Biochemist: How does a small helical binder grip a surface where aromatic and aliphatic side chains lie among charged ones, mostly on strands? That is the problem posed by this Coenzyme Q-binding protein COQ10 START domain-containing protein from Paenibacillaceae.

The target sequence is: MRTYNEAAMQAAPEQVFRLASEVERWPRHLDHYRSVRFRSGEAADGVVEMKAYRPFGALRWPVWWVSEMRMEPDRGRIVYRHIEGVTSGMDVEWIVEPHEGGSRAIIVHEWKQPPVGRLAASGIIGPGFVHAIAERTLMGLKTAAENGKGGE

The starting 72-residue minibinder is: QAETDAELEEYRRAFIALSRRAMRTGDPEADTDLAFAYFDFAEFVRRHPSPLAQRYLREARRLFDEFLRARQ

The predicted pose of the binder on its target:
């Protein structure tokens, strides 16, 4: 499985990258995130626990995962590997780059070999689910960046 | 502990709501959502075991078993 999301943002790449990398502040700007806390290290190189909501139609379900996280700021890049939760083994890449006087933020999710057996419905976590959560994240970040509120 | 108990109650309420939807509609997407929720709820209880959490997981198991029987 592989998904791709992108959004143009009328904000400087440095500001967008800061918002994307300051993940413990995400619940302040992203209403689908409940909690983000580092278990060890920090955004540059650390292990982060994230809790969010997954939509199931008009209902929602609390979700949880733990990722290894690192940054390459001079490339505008943030990478994750999910190491705990039902999505364990998923790779995530963020790229923030200059674009038409502002920025473009890109999120790629890739899950080559999801767990089998323990998750009888491992095909249930389809590209539509991952794409929808990433889209909400990008749109929330766009709003925060363009309003200048989340960067503070 | 109090934050974990509040989260446990949210999982319980959410699972009951999902179970009712799946039983009511017969929609394959609702069935898929319920299966995901059951396994994720079990994972939460494994990480935060308590007598109350295990009781709530048994409630969820009974609802899930009822759902499976209804799909036969």
């Amino acid at each position: 499985m592989r998904t791709y999301n992108e959004a143009a943002m009328q904000a400087a790449p440095e500001q967008v990258f800061r918002l994307a990398s300051e993940v413990e502040r995400w619940p302040r700007h992203l209403d689908h995130y409940r909690s983000v806390r580092f278990r060890s290290g920090e955004a540059a190189d650390g292990v982060v626990e994230m809790k969010a909501y997954r939509p199931f139609g008009a209902l929602r379900w609390p979700v949880w995962w733990v990722s290894e996280m690192r940054m390459e700021p001079d490339r505008g890049r943030i990478v994750y590997r999910h190491i705990e939760g039902v999505t364990s083994g998923m790779d995530v890449e963020w790229i923030v780059e200059p674009h038409e006087g502002g920025s473009r933020a890109i999120i790629v999710h890739e899950w080559k070999q999801p767990p089998v057996g323990r998750l009888a419905a491992s095909g249930i976590i389809g590209p539509g689910f991952v794409h929808a959560i990433a889209e909400r994240t990008l749109m929330g970040l766009k709003t925060a960046a363009e309003n200048g509120k989340g960067g503070e | 502990q109090a934050e974990t108990d509040a989260e446990l109650e949210e999982y319980r309420r959410a699972f009951i709501a999902l179970s009712r939807r799946a039983m009511r509609t017969g929609d394959p997407e609702a069935d898929t959502d319920l299966a995901f929720a059951y396994f994720d709820f079990a994972e939460f209880v494994r990480r935060h075991p308590s007598p109350l959490a295990q009781r709530y997981l048994r409630e969820a198991r009974r609802l899930f078993d009822e759902f499976l029987r209804a799909r036969q």

Structural biologist: All structures and outcomes here are computed, not measured. Each design is made from the best so far, the template, and compared with it. Substitutions are always in the binder.

Biochemist: In helix 1, Glu7 forms salt bridges with target Arg34 and Lys51. Would Glu7 to Gln give me a better binder?

Structural biologist: No, a worse one is predicted, with no reliable placement. Glutamine keeps the size but drops the charge, which may matter in this template.

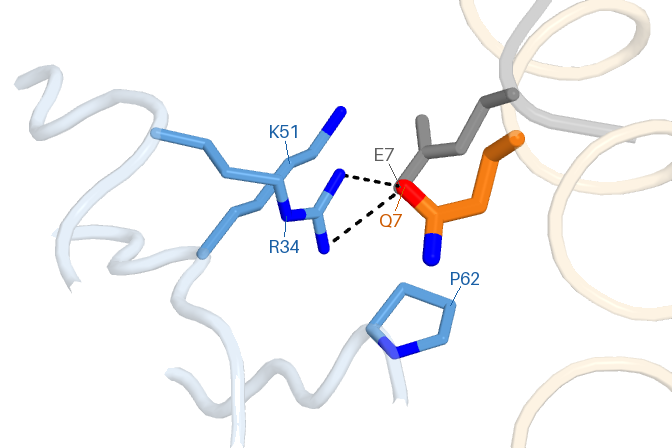
Glu7 to Gln near target Arg34 and Lys51, with the old side chain gray, the new one orange and target residues blue. Each close-up shows one of several predicted models, with close polar atoms joined by dashes; the text follows the consensus of the predictions, so the two can differ.

Biochemist: In helix 2, Phe36 touches target Trp61, Val63, Val86 and Ile125, and Asp40 hydrogen-bonds to that tryptophan. Is Glu7 to Asp, Phe36 to Ala and Asp40 to Ala an improvement?

Structural biologist: No, a predicted step backward, with the pose uncertain. The lost ring, lost hydrogen bond or shorter acid could each contribute.

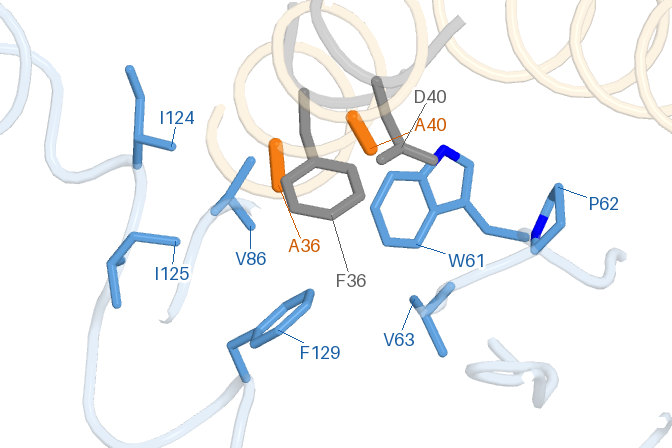
Phe36 to Ala and Asp40 to Ala near target Trp61, Val63 and Val86.

Biochemist: Phe15 and Phe41 meet target Trp61 from different helices. Should I worry about Phe15 to Leu with Phe41 to Asp?

Structural biologist: Yes, binding is predicted to worsen greatly. No dependable pose emerges, but burying a carboxylate against the indole ring is plausibly costly.

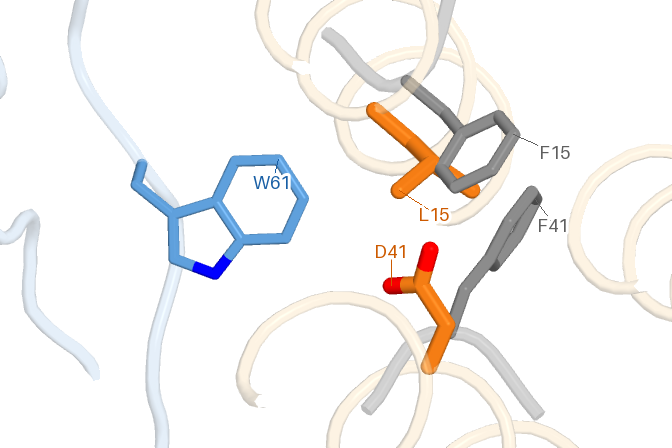
Phe15 to Leu and Phe41 to Asp beside target Trp61.

Biochemist: Leu18 in helix 1 contacts target Phe56, Leu59 and Trp61, while Arg47 in helix 2 lies against target Trp64. Would Leu18 to Ser with Arg47 to Glu be an upgrade?

Structural biologist: No, a predicted downgrade, with contacts unresolved. Serine probably gives up hydrophobic burial, and glutamate may repel target Glu84.

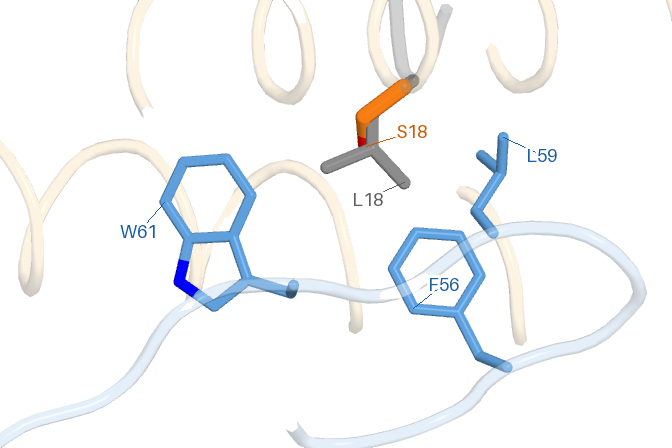
Leu18 to Ser near target Phe56, Leu59 and Trp61.

Biochemist: Arg21 in helix 1 touches target Phe56 and Leu59, hydrogen-bonding to the former's backbone. With Glu7 to Ser and Arg21 to Glu, is binding stronger or weaker?

Structural biologist: Weaker, by prediction, and the placement is unsure. Glutamate cannot donate that hydrogen bond and serine cannot form salt bridges, so either may hurt.

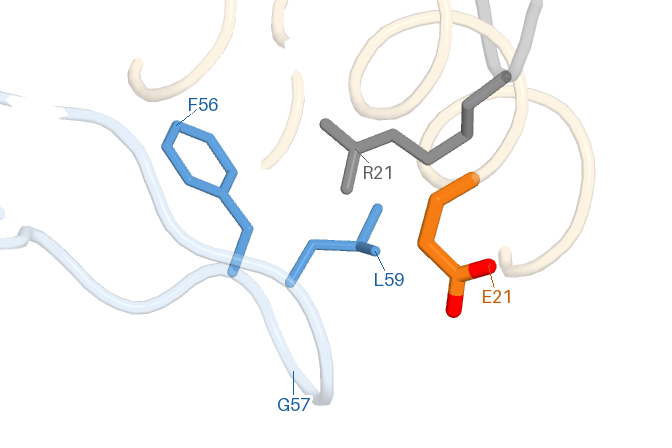
Arg21 to Glu near target Phe56, Gly57 and Leu59.

Biochemist: Thr32 in helix 2 touches target Ile124, and Phe15 and Arg47 each meet a target tryptophan. Is binding better after Phe15 to Met, Thr32 to Met and Arg47 to Leu?

Structural biologist: Yes, it is predicted to be far better, and this becomes the template. Met15 keeps target Trp61, Met32 adds target Gly123, and Leu47 touches target Trp64 and Glu84. Binder Phe44 and Asp40 gain contacts with target Trp64, the latter a backbone hydrogen bond, though Asp33 loses its salt bridge to target Arg54. Better nonpolar fit seems likely, but this design cannot single out one substitution.

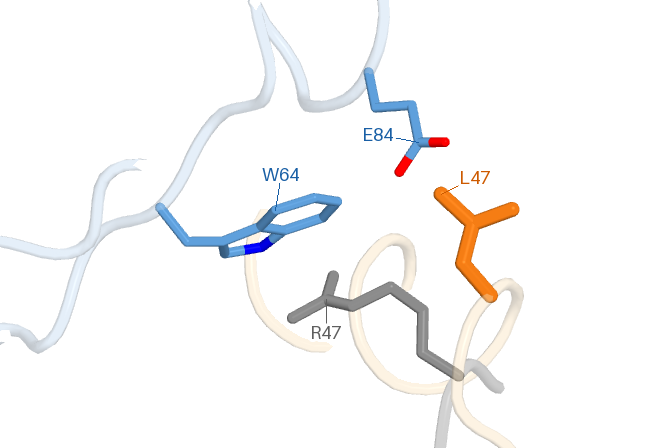
Arg47 to Leu beside target Trp64 and Glu84.

Biochemist: Met32 now rests on the target loop at Gly123 and Ile124. Would Met32 to Tyr give me a better binder?

Structural biologist: No, a worse one is expected. Tyrosine only grazes target Ile124, suggesting that a flexible chain follows this loop better than a rigid ring.

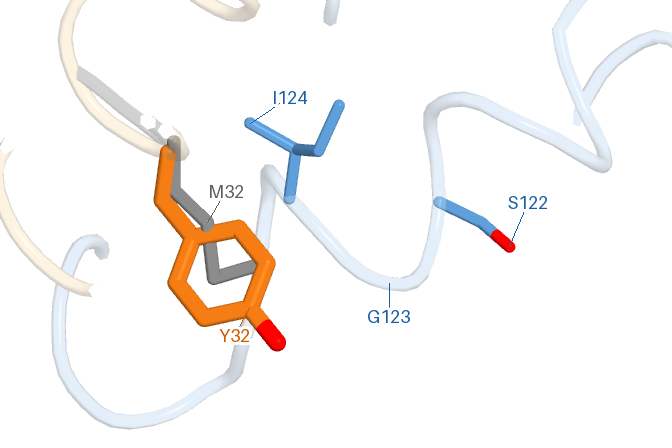
Met32 to Tyr near target Ser122, Gly123 and Ile124.

Biochemist: Phe36 nestles among target Arg54, Phe56, Trp61, Val63, Phe129 and others, and Phe44 in helix 2 meets target Trp64. Is Phe36 to Arg with Phe44 to Tyr an improvement?

Structural biologist: No, a large predicted step backward, without a trustworthy pose. I suspect the positive charge entering a mostly hydrophobic pocket beside another arginine.

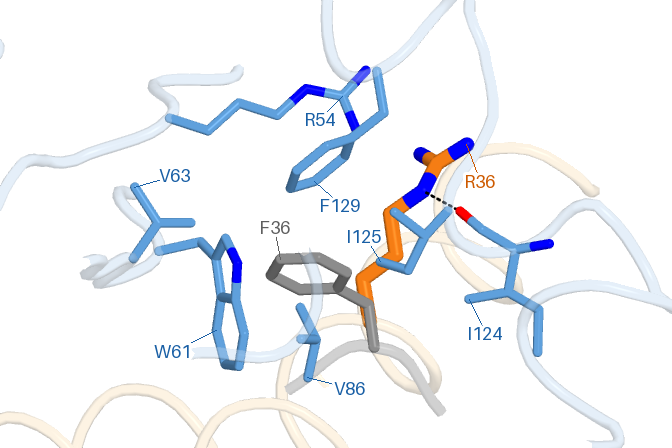
Phe36 to Arg among target Arg54, Trp61, Val63 and Phe129.

Biochemist: Along helix 2, Ala37 and Asp40 contact target Trp61, and Phe44 contacts target Trp64. Should Ala37 to Ser, Asp40 to Leu and Phe44 to Ser concern me?

Structural biologist: Yes, predicted binding falls sharply. The new contacts are unknown, but lost hydrogen bonding and aromatic packing could loosen the hold on both tryptophans.

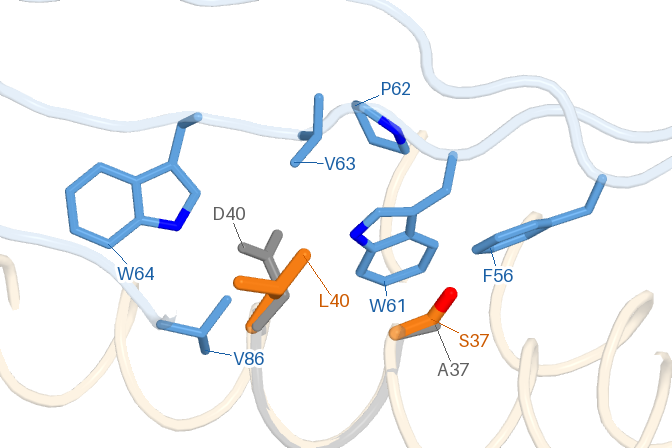
Asp40 to Leu and Ala37 to Ser, laid onto the earlier design's pose, near target Trp61 and Trp64.

Biochemist: Leu47 touches target Trp64 and Glu84. Is binding better after Leu47 to Arg, or not?

Structural biologist: It is predicted to be far worse, with no settled pose. Leucine seems important in this particular template, though the contacts don't explain why.

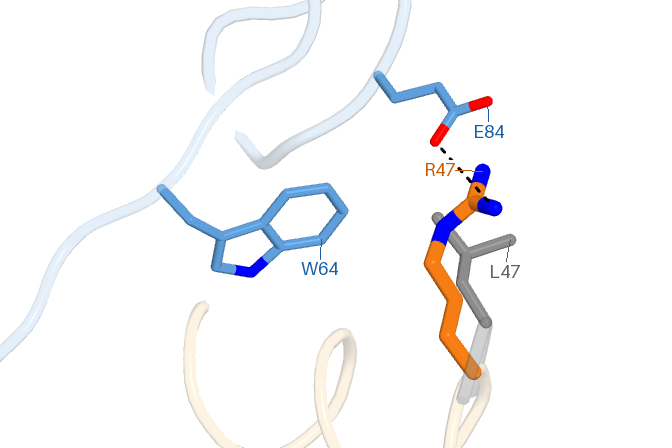
Leu47 to Arg beside target Trp64 and Glu84.

Biochemist: Ala14 in helix 1 touches target Trp61, and Phe44 touches target Trp64. Would Ala14 to Val with Phe44 to Tyr be an upgrade?

Structural biologist: Yes, a predicted upgrade, and both enter the template. Each keeps its tryptophan partner, while some contacts disappear, including Glu10's salt bridge to target Arg60. Either slightly larger side chain may fill space better.

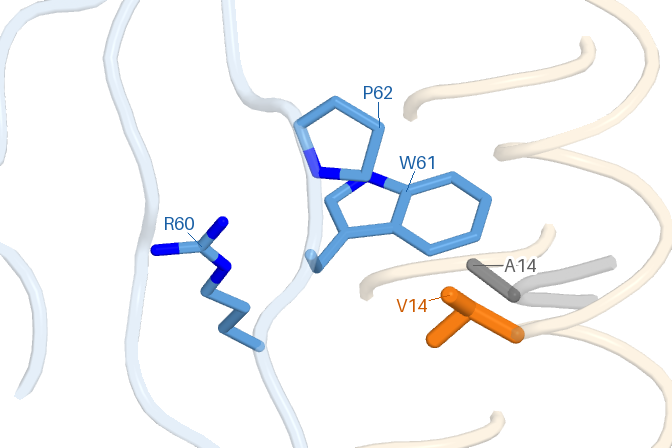
Ala14 to Val near target Arg60, Trp61 and Pro62.

Biochemist: Tyr11 in helix 1 hydrogen-bonds to the backbone of target Pro62 and, like Met15, touches target Trp61. Phe36 occupies its pocket. With Tyr11 to Leu, Met15 to Ile and Phe36 to Tyr, stronger or weaker?

Structural biologist: Much weaker, as modelled. Leu11 and Ile15 keep their packing partners, but the hydrogen bond goes. Tyr36 loses target Val86, and binder Glu10 lets go of target Tyr53 and Pro62. Lost polar anchors or a hydroxyl in the pocket could be responsible.

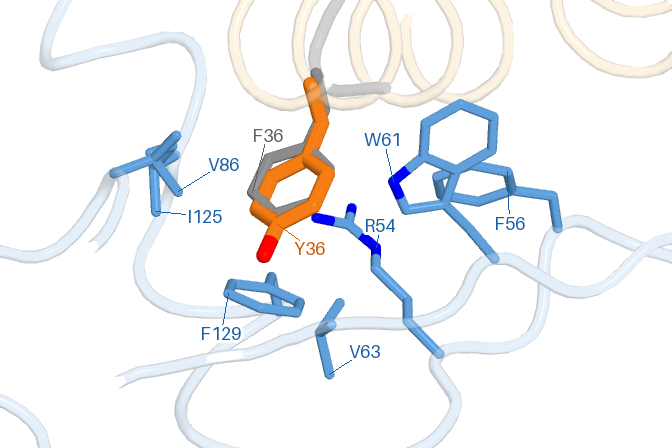
Phe36 to Tyr among target Trp61, Val63, Val86 and Phe129.

Biochemist: Ala37 and Phe41 contact target Trp61, and Glu43, also in helix 2, contacts target Trp64 and Gly85. Would Ala37 to Gly, Phe41 to Arg and Glu43 to Arg make a better binder?

Structural biologist: No, a far worse one is predicted, with no clear placement. Glycine may destabilize the helix, and the arginines may disrupt packing around the tryptophans.

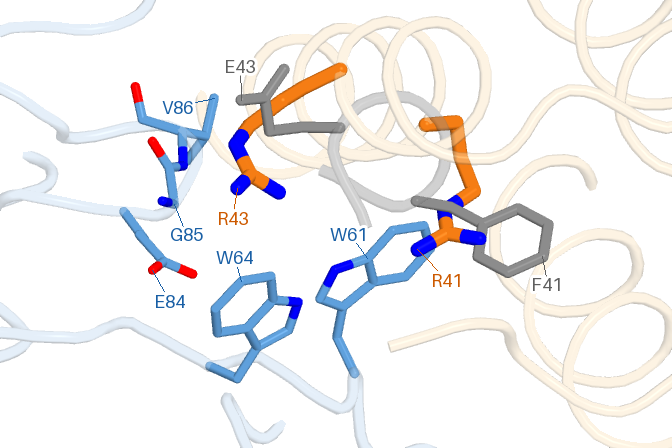
Glu43 to Arg and Phe41 to Arg near target Trp61, Trp64 and Gly85.

Biochemist: Leu18 touches target Phe56 and Leu59, and Glu43 still meets target Trp64 and Gly85. Is Leu18 to Phe with Glu43 to His an improvement?

Structural biologist: No, a major predicted setback, and the geometry is uncertain. Either ring might crowd a space suited to the original side chain.

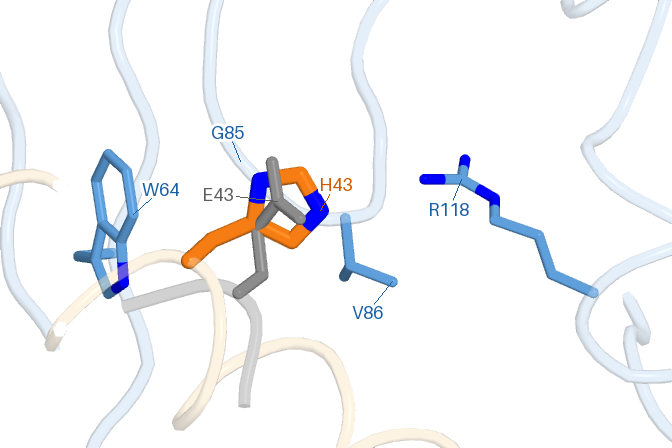
Glu43 to His near target Trp64, Gly85 and Val86.

Biochemist: Glu7 still pairs with target Arg34 and Lys51. Should I worry about Glu7 to Thr?

Structural biologist: No, predicted binding is about the same, and the template stays. Thr7 touches target Pro62, while binder Glu3 forms a salt bridge with target Arg34, and Gln1 a backbone hydrogen bond with target Lys51. Those neighbors may compensate for the missing charge here.

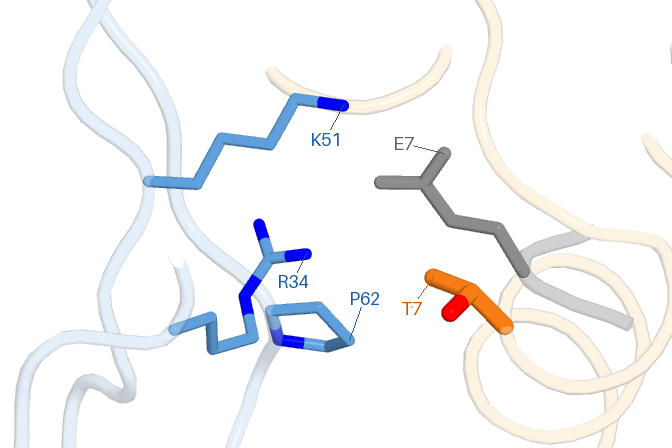
Glu7 to Thr near target Arg34, Lys51 and Pro62.

Biochemist: Ala37 and Asp40 face target Trp61, and Glu43 faces target Trp64. Is binding better after Ala37 to Asp, Asp40 to Ile and Glu43 to Tyr?

Structural biologist: No, it is computed to be far worse, with no credible pose. Putting charge at a small nonpolar contact while removing a hydrogen bond may explain it.

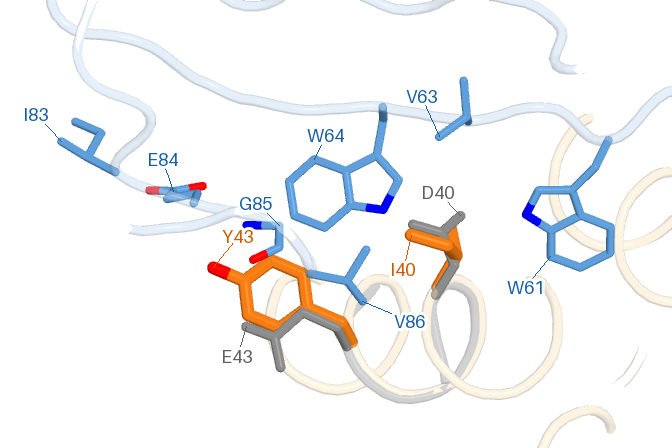
Glu43 to Tyr and Asp40 to Ile, laid onto the earlier design's pose, near target Trp61, Trp64 and Gly85.

Biochemist: In helix 2, Asp33 touches target Phe56, Phe39 touches target Leu119, and Asp40 hydrogen-bonds to target Trp61. Would Asp33 to Ala, Phe39 to Leu and Asp40 to Val be an upgrade?

Structural biologist: No, a steep predicted downgrade. Ala33 meets target Phe56 and Trp61, Leu39 target Ile125, and Val40 target Val63 and Val86. But the hydrogen bonds from binder positions 40 and 21 vanish, and Tyr11 and Met15 leave target Trp61. The new greasy contacts apparently cannot make up for that.

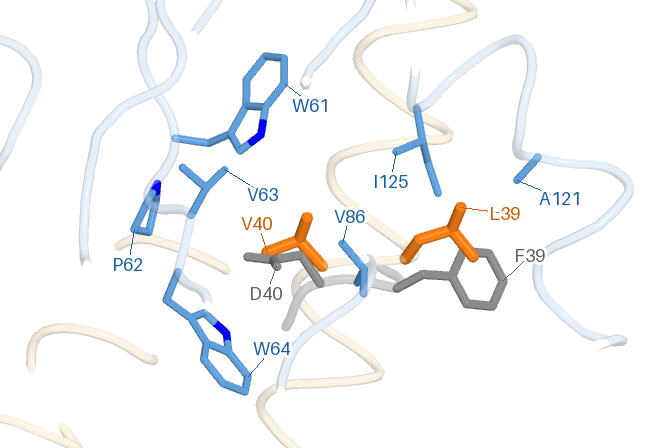
Asp40 to Val and Phe39 to Leu near target Trp61, Val63, Val86 and Ile125.

Biochemist: Leu47 lies against target Trp64 and Glu84. With Leu47 to Arg on the current template, stronger or weaker?

Structural biologist: Stronger, by prediction, so this becomes the template. Arg47 keeps both contacts and adds a salt bridge to target Glu84, while Asp40 gains a backbone hydrogen bond to target Trp64. The template that fares badly with this substitution differs only in lacking Val14 and Tyr44, so one or both may help seat the arginine.

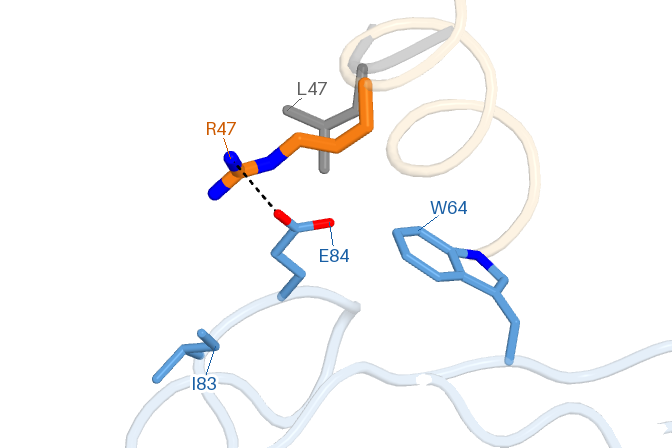
Leu47 to Arg near target Trp64, Ile83 and Glu84.

Biochemist: Which design is best overall?

Structural biologist: That one, with a confidently modelled interface and far better predicted binding than the start. It carries Ala14 to Val, Phe15 to Met, Thr32 to Met and Phe44 to Tyr, with position 47 back at arginine.

Its sequence is: QAETDAELEEYRRVMIALSRRAMRTGDPEADMDLAFAYFDFAEYVRRHPSPLAQRYLREARRLFDEFLRARQ

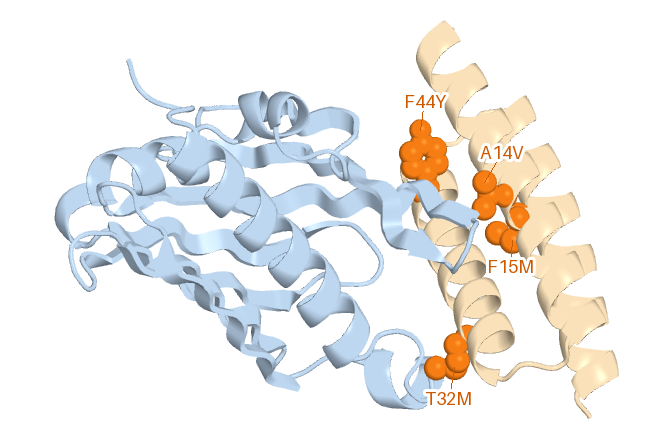
The whole final complex, with the target pale blue, the binder pale orange and side chains that differ from the start as orange spheres.

Biochemist: What does this target want from a binder?

Structural biologist: The predictions favor covering both tryptophans. Target Trp61 takes nonpolar packing from binder Tyr11, Val14, Met15, Leu18, Ala37 and Phe41, plus a hydrogen bond with Asp40. Target Trp64 takes Glu43, an aromatic at 44, and leucine or arginine at 47, with arginine favored once Val14 and Tyr44 are present.

Elsewhere in the binder, they favor phenylalanine at 36, flexible methionine at 32, hydrogen bonds from Tyr11 and Arg21 to the target backbone, and an acid within reach of target Arg34. They disfavor tyrosine at 32 and designs that put charge at 36, 37 or 41 or make position 40 hydrophobic, though those last cautions rest on combined substitutions.